# Side-chain swaps in a nanobody against an AAA+ ATPase domain

The surface covered by this nanobody combined basic side chains on a helix, a loop bearing an aspartate, and a hydrophobic strand with backbone groups open to hydrogen bonding. It belonged to an AAA+ ATPase domain-containing protein from Gammaproteobacteria. All structures and binding outcomes here were predicted by computation, and none came from an experiment.

Target sequence: MNNTKVVAISGASGSGKTTIVKKLAREFDCPFLLFDDHTDKSTYPKNMKSWLKNGANVSLIKTPKFVISLESLLSNNSSRYIFIEEPFGKERDSMSSLVDYVVLLNQPMELCLARVIKRHTEQPNINSALSISNYLDKYEDHVREIYISTVRQVRNNSDLVFDQVASINDTTSYIGNWLKANAN

Starting nanobody: QVQLVESGGGLVQAGGSLRLSCAASGLTVSTYDMAWFRRAPGKEREFVAAIFADDGDTYYADSVKGRFTISRDHAKNTVSLQMNSLRPEDTAVYYCAADRSVSGFTPTRGEDYAYWGQGTRVTVSA

A model of the two together, with the target as the first chain:
Amino acid sequence: MNNTKVVAISGASGSGKTTIVKKLAREFDCPFLLFDDHTDKSTYPKNMKSWLKNGANVSLIKTPKFVISLESLLSNNSSRYIFIEEPFGKERDSMSSLVDYVVLLNQPMELCLARVIKRHTEQPNINSALSISNYLDKYEDHVREIYISTVRQVRNNSDLVFDQVASINDTTSYIGNWLKANAN
Amino acid sequence: QVQLVESGGGLVQAGGSLRLSCAASGLTVSTYDMAWFRRAPGKEREFVAAIFADDGDTYYADSVKGRFTISRDHAKNTVSLQMNSLRPEDTAVYYCAADRSVSGFTPTRGEDYAYWGQGTRVTVSA
Repeated sequence: MNNTKVVAISGASGSGKTTIVKKLAREFDCPFLLFDDHTDKSTYPKNMKSWLKNGANVSLIKTPKFVISLESLLSNNSSRYIFIEEPFGKERDSMSSLVDYVVLLNQPMELCLARVIKRHTEQPNINSALSISNYLDKYEDHVREIYISTVRQVRNNSDLVFDQVASINDTTSYIGNWLKANAN
Repeated sequence: QVQLVESGGGLVQAGGSLRLSCAASGLTVSTYDMAWFRRAPGKEREFVAAIFADDGDTYYADSVKGRFTISRDHAKNTVSLQMNSLRPEDTAVYYCAADRSVSGFTPTRGEDYAYWGQGTRVTVSA
């Protein structure tokens, strides 16, 4: 009998999802999955602004390889947890039955943006000024509103909402302690 | 082509110290998760210690915690294992391992590591 609990770490880009997922996986010696490893050009609706205007239904965001990978880990794994970077908690229909706990990293949007910009400056052999300019144009145009909408959807069904601004290590420790106390 | 080459093994008295080194080529030790595993005579390979790419966090098997220290040297592109207060039960062949830590990775599972050295023998006499 597989008693493994799937823990989704959710939030906007720049909220720390990837780093926290990896640190939790190390702490508990458990496997992890990253949403960004399982996307392709069919993942997002073609017109994101229209999608946003029509209610931002996250079930229209498709990652079939992510689902297959998660199901495979569940079948072949006896770890206490599987940590997943899933931006949308359990709100996507494809994920709702697979996710046991949702942890939302509800971080200020300006800090998330700053972290994304810093990440762009750290990419080797890339014109950082152009990539940052392009991202900021999209951010102002529609990406900011997308994150606001999707985080709001996730918050409503989250088991833990982390609202504080803290170091990655402190955030990881808080979540780890919460899991030990609540995710049996 | 990735190569990991261990050195520093040998014979040591119980209570003594050794420092193992793993020289890497074809990868950069700061961008890979690096680990030490060991295999004692007649036993299966077991995890010893890891140092992770992103922030240099370390993780140790309970049996070596407090006695062993993993570290890396970016300039020499090496990972080291400082082994203090050695016991006869530490006698094993010690292996250096490396991986990029992608989806599905578990730090203590040897099969999750893509690259391996050939090992260096440590013998701890009573």

Numbering was sequential along each chain, with no antibody scheme. At the start, the binder's CDR2 loop met the target's Lys23 and Arg26, while CDR3 reached the target's Arg26, Asp29, Phe32 to Leu34, and Asp37. Each step made one swap in the incumbent, the best design so far.

## Step 1: D112S

The binder's Asp112, in CDR3, had no lasting contact with the target. With serine there, the design scored above the start and became the incumbent. Ser112 made no stable contact either, so the contacts did not explain the gain.

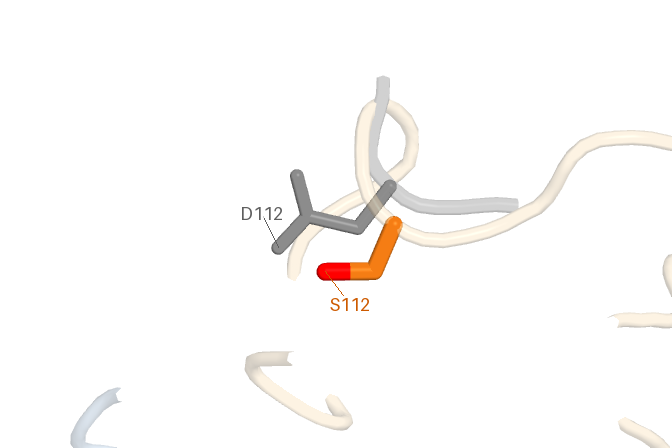
D112S, with the old side chain gray and the new one orange; target residues, blue in other close-ups, were too distant to draw. The close-ups each come from a single predicted structure, whose polar contacts are dashed; the text follows the consensus of the predictions, so the two can differ.

## Step 2: F52L

Leucine replaced the binder's Phe52, a CDR2 residue that lay against the target's Arg26. The predicted effect was strongly negative, and phenylalanine stayed. The model could not place the variant reliably. A flat aromatic ring probably offered arginine a packing surface that branched leucine could not match.

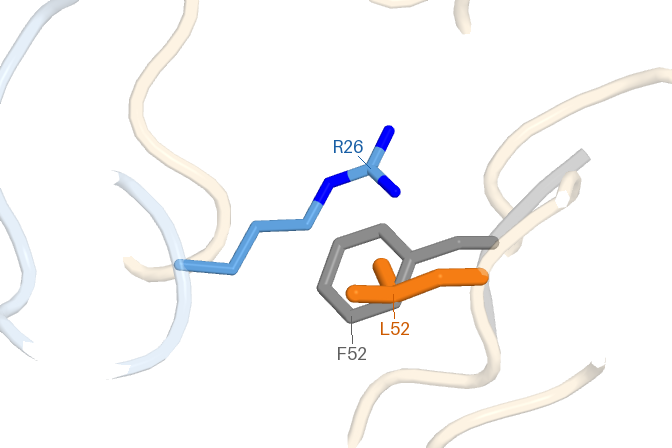
F52L beside the target's Arg26.

## Step 3: G104P

In CDR3, the binder's Gly104 formed a backbone-to-backbone hydrogen bond with the target's Phe32. The proline variant scored far below the incumbent and was dropped. No dependable binding arrangement emerged. Proline lacks an amide hydrogen and restricts backbone angles, and either property could have spoiled pairing with the strand.

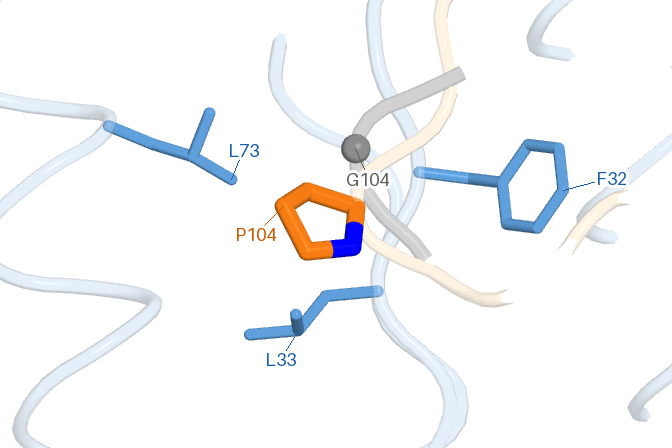
G104P with the target's Phe32, Leu33 and Leu73.

## Step 4: D55L

The binder's Asp55, in CDR2, formed salt bridges with the target's Lys23 and Arg26 in the incumbent. Swapping it for leucine made the design less likely to bind, by the model, so aspartate remained.

Leu55 only grazed the target's Thr19, Lys23 and Ile168. The binder's Asp33 and Asp57 gained salt bridges to the target's Arg26, while the backbone of binder Ser103 lost its hydrogen bond to target Asp37. The new pairings apparently did not make up for removing a well-placed negative charge.

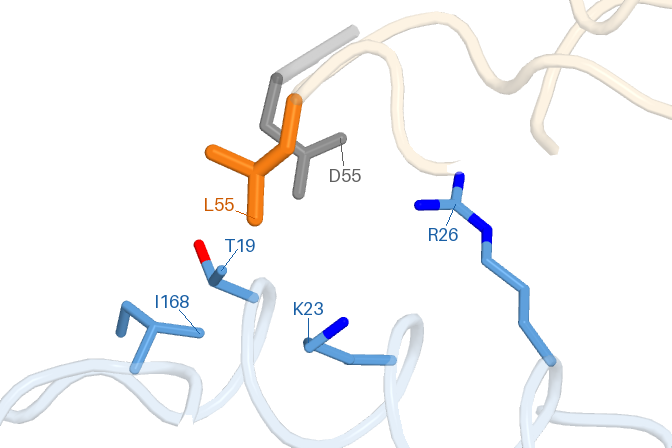
D55L among the target's Thr19, Lys23, Arg26 and Ile168.

## Step 5: F105M

Methionine took the place of the binder's Phe105, which rested on the target's Phe32 from CDR3. This design scored far below the incumbent and was set aside. Its position on the target was uncertain. Methionine is also hydrophobic, so the site probably depended on the ring's shape and rigidity.

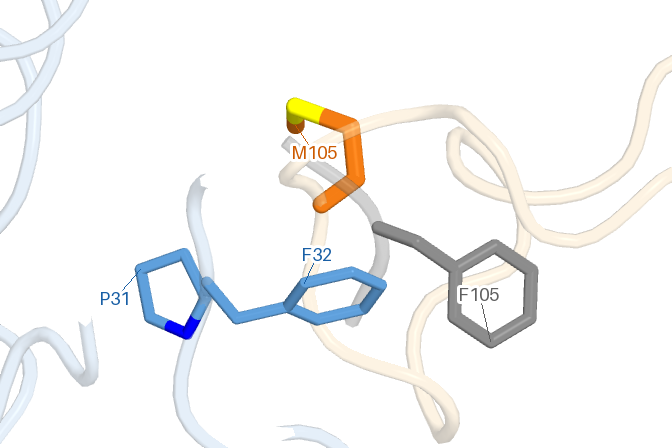
F105M near the target's Pro31 and Phe32.

## Step 6: P107R

The binder's Pro107, in CDR3, sat against the target's Arg26 and was swapped for arginine. The predicted effect was positive, and P107R joined D112S in the incumbent.

Arg107 hydrogen-bonded to the backbone of the target's Arg26 and lay along that residue and Asp29. The binder's Tyr59 also came to rest on target Arg26. Arginine's reach and hydrogen-bond donors likely suited the end of the helix, where nearby acidic residues could offset its charge.

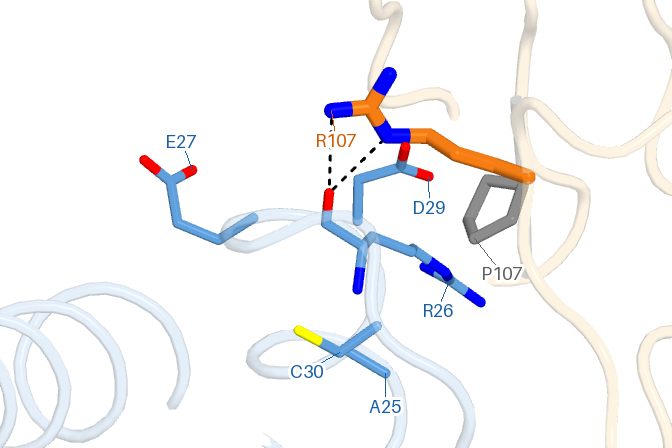
P107R with the target's Arg26, Glu27, Asp29 and their neighbors.

## Step 7: T106M

This swap put methionine at the binder's Thr106, a CDR3 residue touching the target's Asp29. The variant scored about level with the incumbent, which kept threonine. Met106 spread across the target's Asp29, Cos30 and Pro31, but the broader contact brought no clear benefit, perhaps because ordering a flexible side chain has a cost.

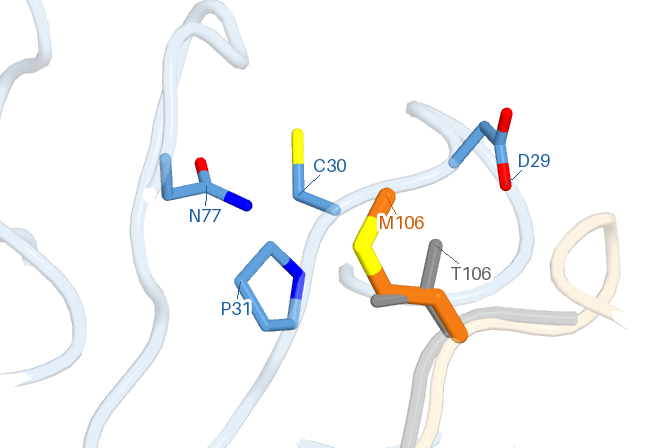
T106M with the target's Asp29, Cys30, Pro31 and Asn77.

## Step 8: R107E

Glutamate replaced the binder's Arg107, which bonded to the target's Arg26 backbone and leaned on Arg26 and Asp29. By the model, the result was much less likely to bind, and it was discarded. No trustworthy complex was predicted. Glutamate's side chain could not donate that hydrogen bond, and the target's Glu27 and Asp29 may have repelled it.

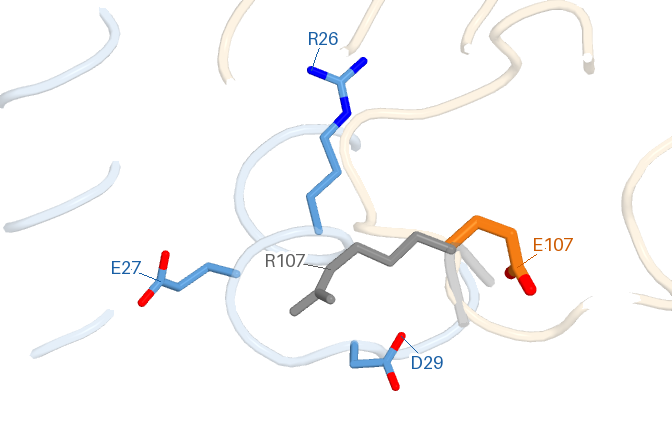
R107E laid onto the incumbent's pose, beside the target's Arg26, Glu27 and Asp29.

## Step 9: G104Y

The binder's Gly104, the backbone partner of the target's Phe32, was changed to tyrosine. The predicted effect was large and negative, so glycine stayed. The variant found no well-defined seat on the target. Tyrosine retains the amide hydrogen that proline lacks, which suggested that glycine's small size or conformational freedom mattered.

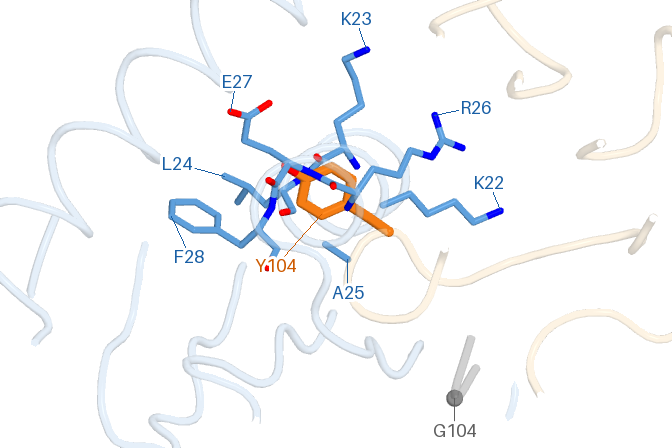
G104Y overlaid on the incumbent's pose, with target residues Lys22 through Phe28.

## Step 10: G104R

Arginine was next at the binder's Gly104, where the main chain paired with the target's Phe32. It scored far below the incumbent and was not kept. Again the binding mode was unresolved. With rigid, aromatic and flexible charged replacements all faring alike, the likely common problem was fitting a side chain into this stretch of loop.

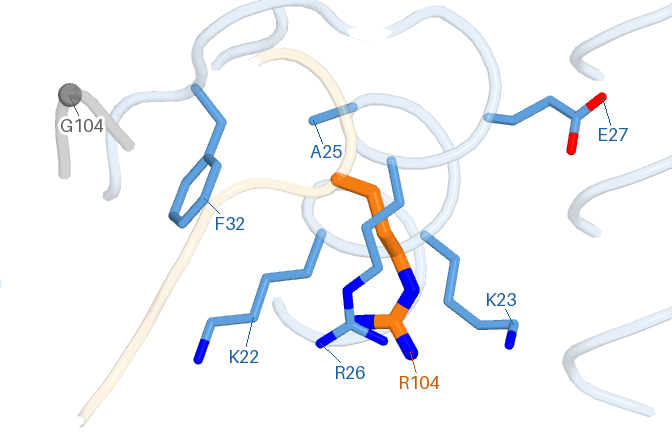
G104R superimposed on the incumbent's pose, near target residues including Lys22, Arg26 and Phe32.

## Step 11: R107F

Phenylalanine was tried in place of the binder's Arg107, which touched the target's Arg26 and Asp29 and bonded to the former's backbone. The model rated this design far less likely to bind, leaving the incumbent unchanged.

Phe107 kept only the packing against target Arg26. The binder's Ser103 now touched the target's Phe32, losing its contact with Leu33 and its hydrogen bonds to the Leu34 backbone and Asp37. A bulky ring without a donor seemed to disturb the loop well beyond its own position.

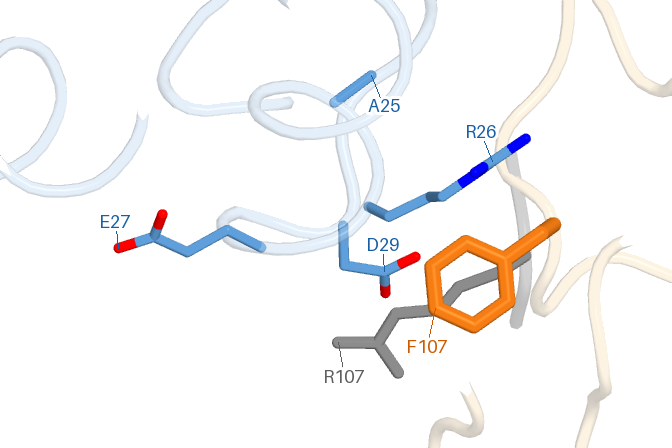
R107F with the target's Ala25, Arg26, Glu27 and Asp29.

## Step 12: R107G

Glycine replaced the binder's Arg107, whose side chain spanned the target's Arg26 and Asp29. The predicted effect was sharply negative, and arginine was retained. The model gave no reliable placement. Excess bulk or negative charge could not explain this result, so the side chain's own contacts probably mattered. Glycine may also have loosened a loop that the original proline had held stiff.

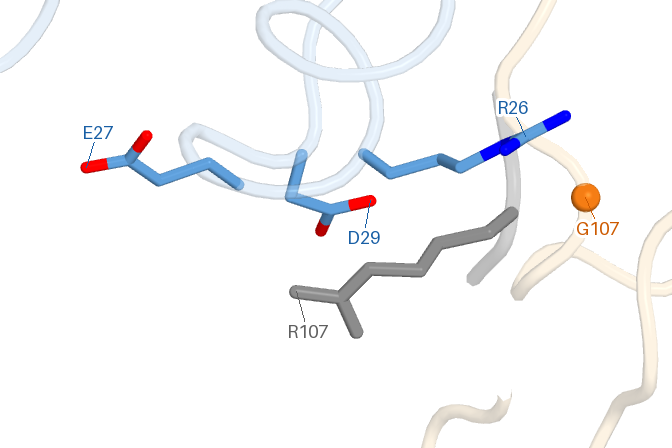
R107G beside the target's Arg26, Glu27 and Asp29.

## Step 13: S101N

The binder's Ser101, in CDR3, only brushed the target's Lys22 and Phe32. With asparagine there, the design scored far below the incumbent and was rejected. Asn101 pressed against target Lys22, and no contact losses elsewhere accounted for the drop. The position may have had little spare room.

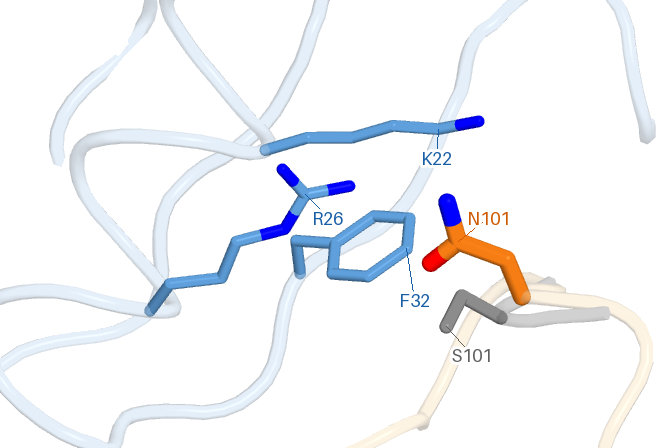
S101N with the target's Lys22, Arg26 and Phe32.

## Step 14: S101Y

Tyrosine then replaced the binder's Ser101, at the fringe of the target's Lys22 and Phe32. Binding became much less likely, by the model, so serine remained. No convincing docked structure resulted. Together with the asparagine result, this hinted that a lightly touching residue could still be tightly limited in size.

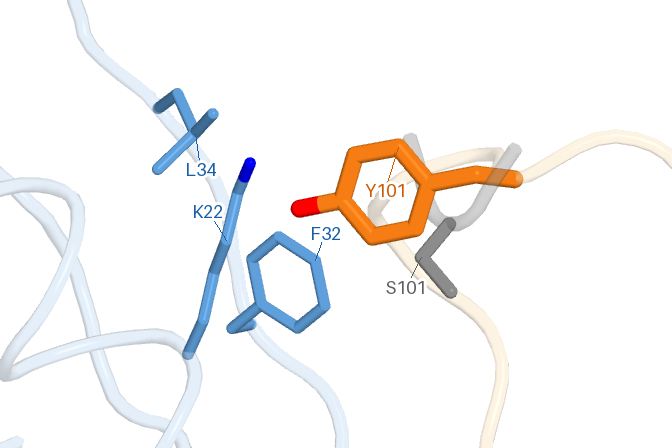
S101Y near the target's Lys22, Phe32 and Leu34.

## Step 15: T108S

The binder's Thr108, in CDR3, packed against the target's Asp29 and hydrogen-bonded to it through both backbone and side chain. The serine variant scored above the incumbent and replaced it. Ser108 kept the hydrogen bonds and gave up the packing. The hydroxyl was probably the useful part, while threonine's methyl group may have crowded the carboxylate.

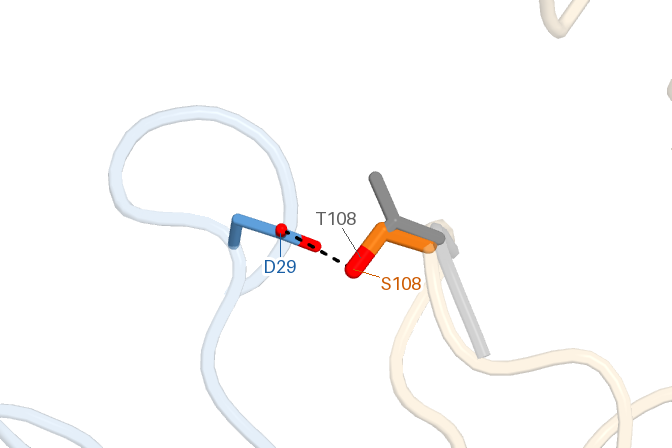
T108S beside the target's Asp29.

## The design with D112S, P107R and T108S

The best design overall carried these three swaps. It scored far above the starting nanobody, and its interface was predicted with confidence.

Final nanobody: QVQLVESGGGLVQAGGSLRLSCAASGLTVSTYDMAWFRRAPGKEREFVAAIFADDGDTYYADSVKGRFTISRDHAKNTVSLQMNSLRPEDTAVYYCAADRSVSGFTRSRGESYAYWGQGTRVTVSA

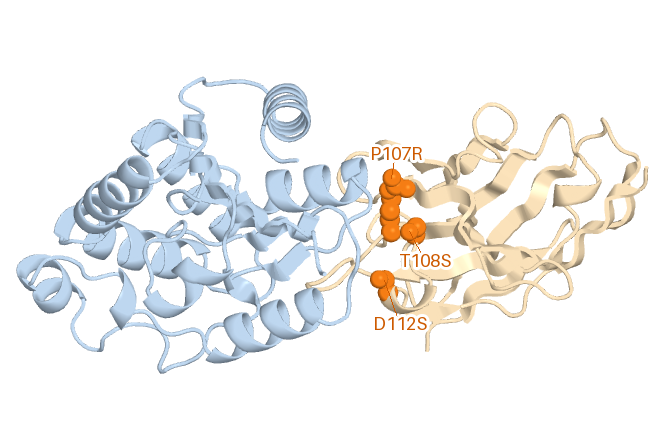
The whole final complex, with the target pale blue, the binder pale orange, and the side chains from D112S, P107R and T108S as orange spheres.

## What this target wanted from a binder

At the target's Lys23 and Arg26, the predictions favored an acidic CDR2 with aromatic support: the binder's Asp54, Asp55 and Asp57 for salt bridges, and Phe52 and Tyr59 against the arginine. Of these, only positions 52 and 55 were varied, and leucine lowered predicted binding at both.

Along the target's strand, they favored small binder residues at 101 and 104, and a ring at 105 facing target Phe32. The binder's Ser103, never swapped, supplied hydrogen bonds to the target's Leu34 and Asp37. Around target Asp29, the model preferred the binder's Arg107 and Ser108, both hydrogen-bond donors, and accepted threonine or methionine at 106. It also preferred serine to aspartate at binder position 112, for no evident contact reason.

The binder changes to avoid, by these predictions, were removing the rings at 52 or 105, losing the charge at 55, enlarging Ser101 or Gly104, and trading Arg107 for glutamate, phenylalanine or glycine.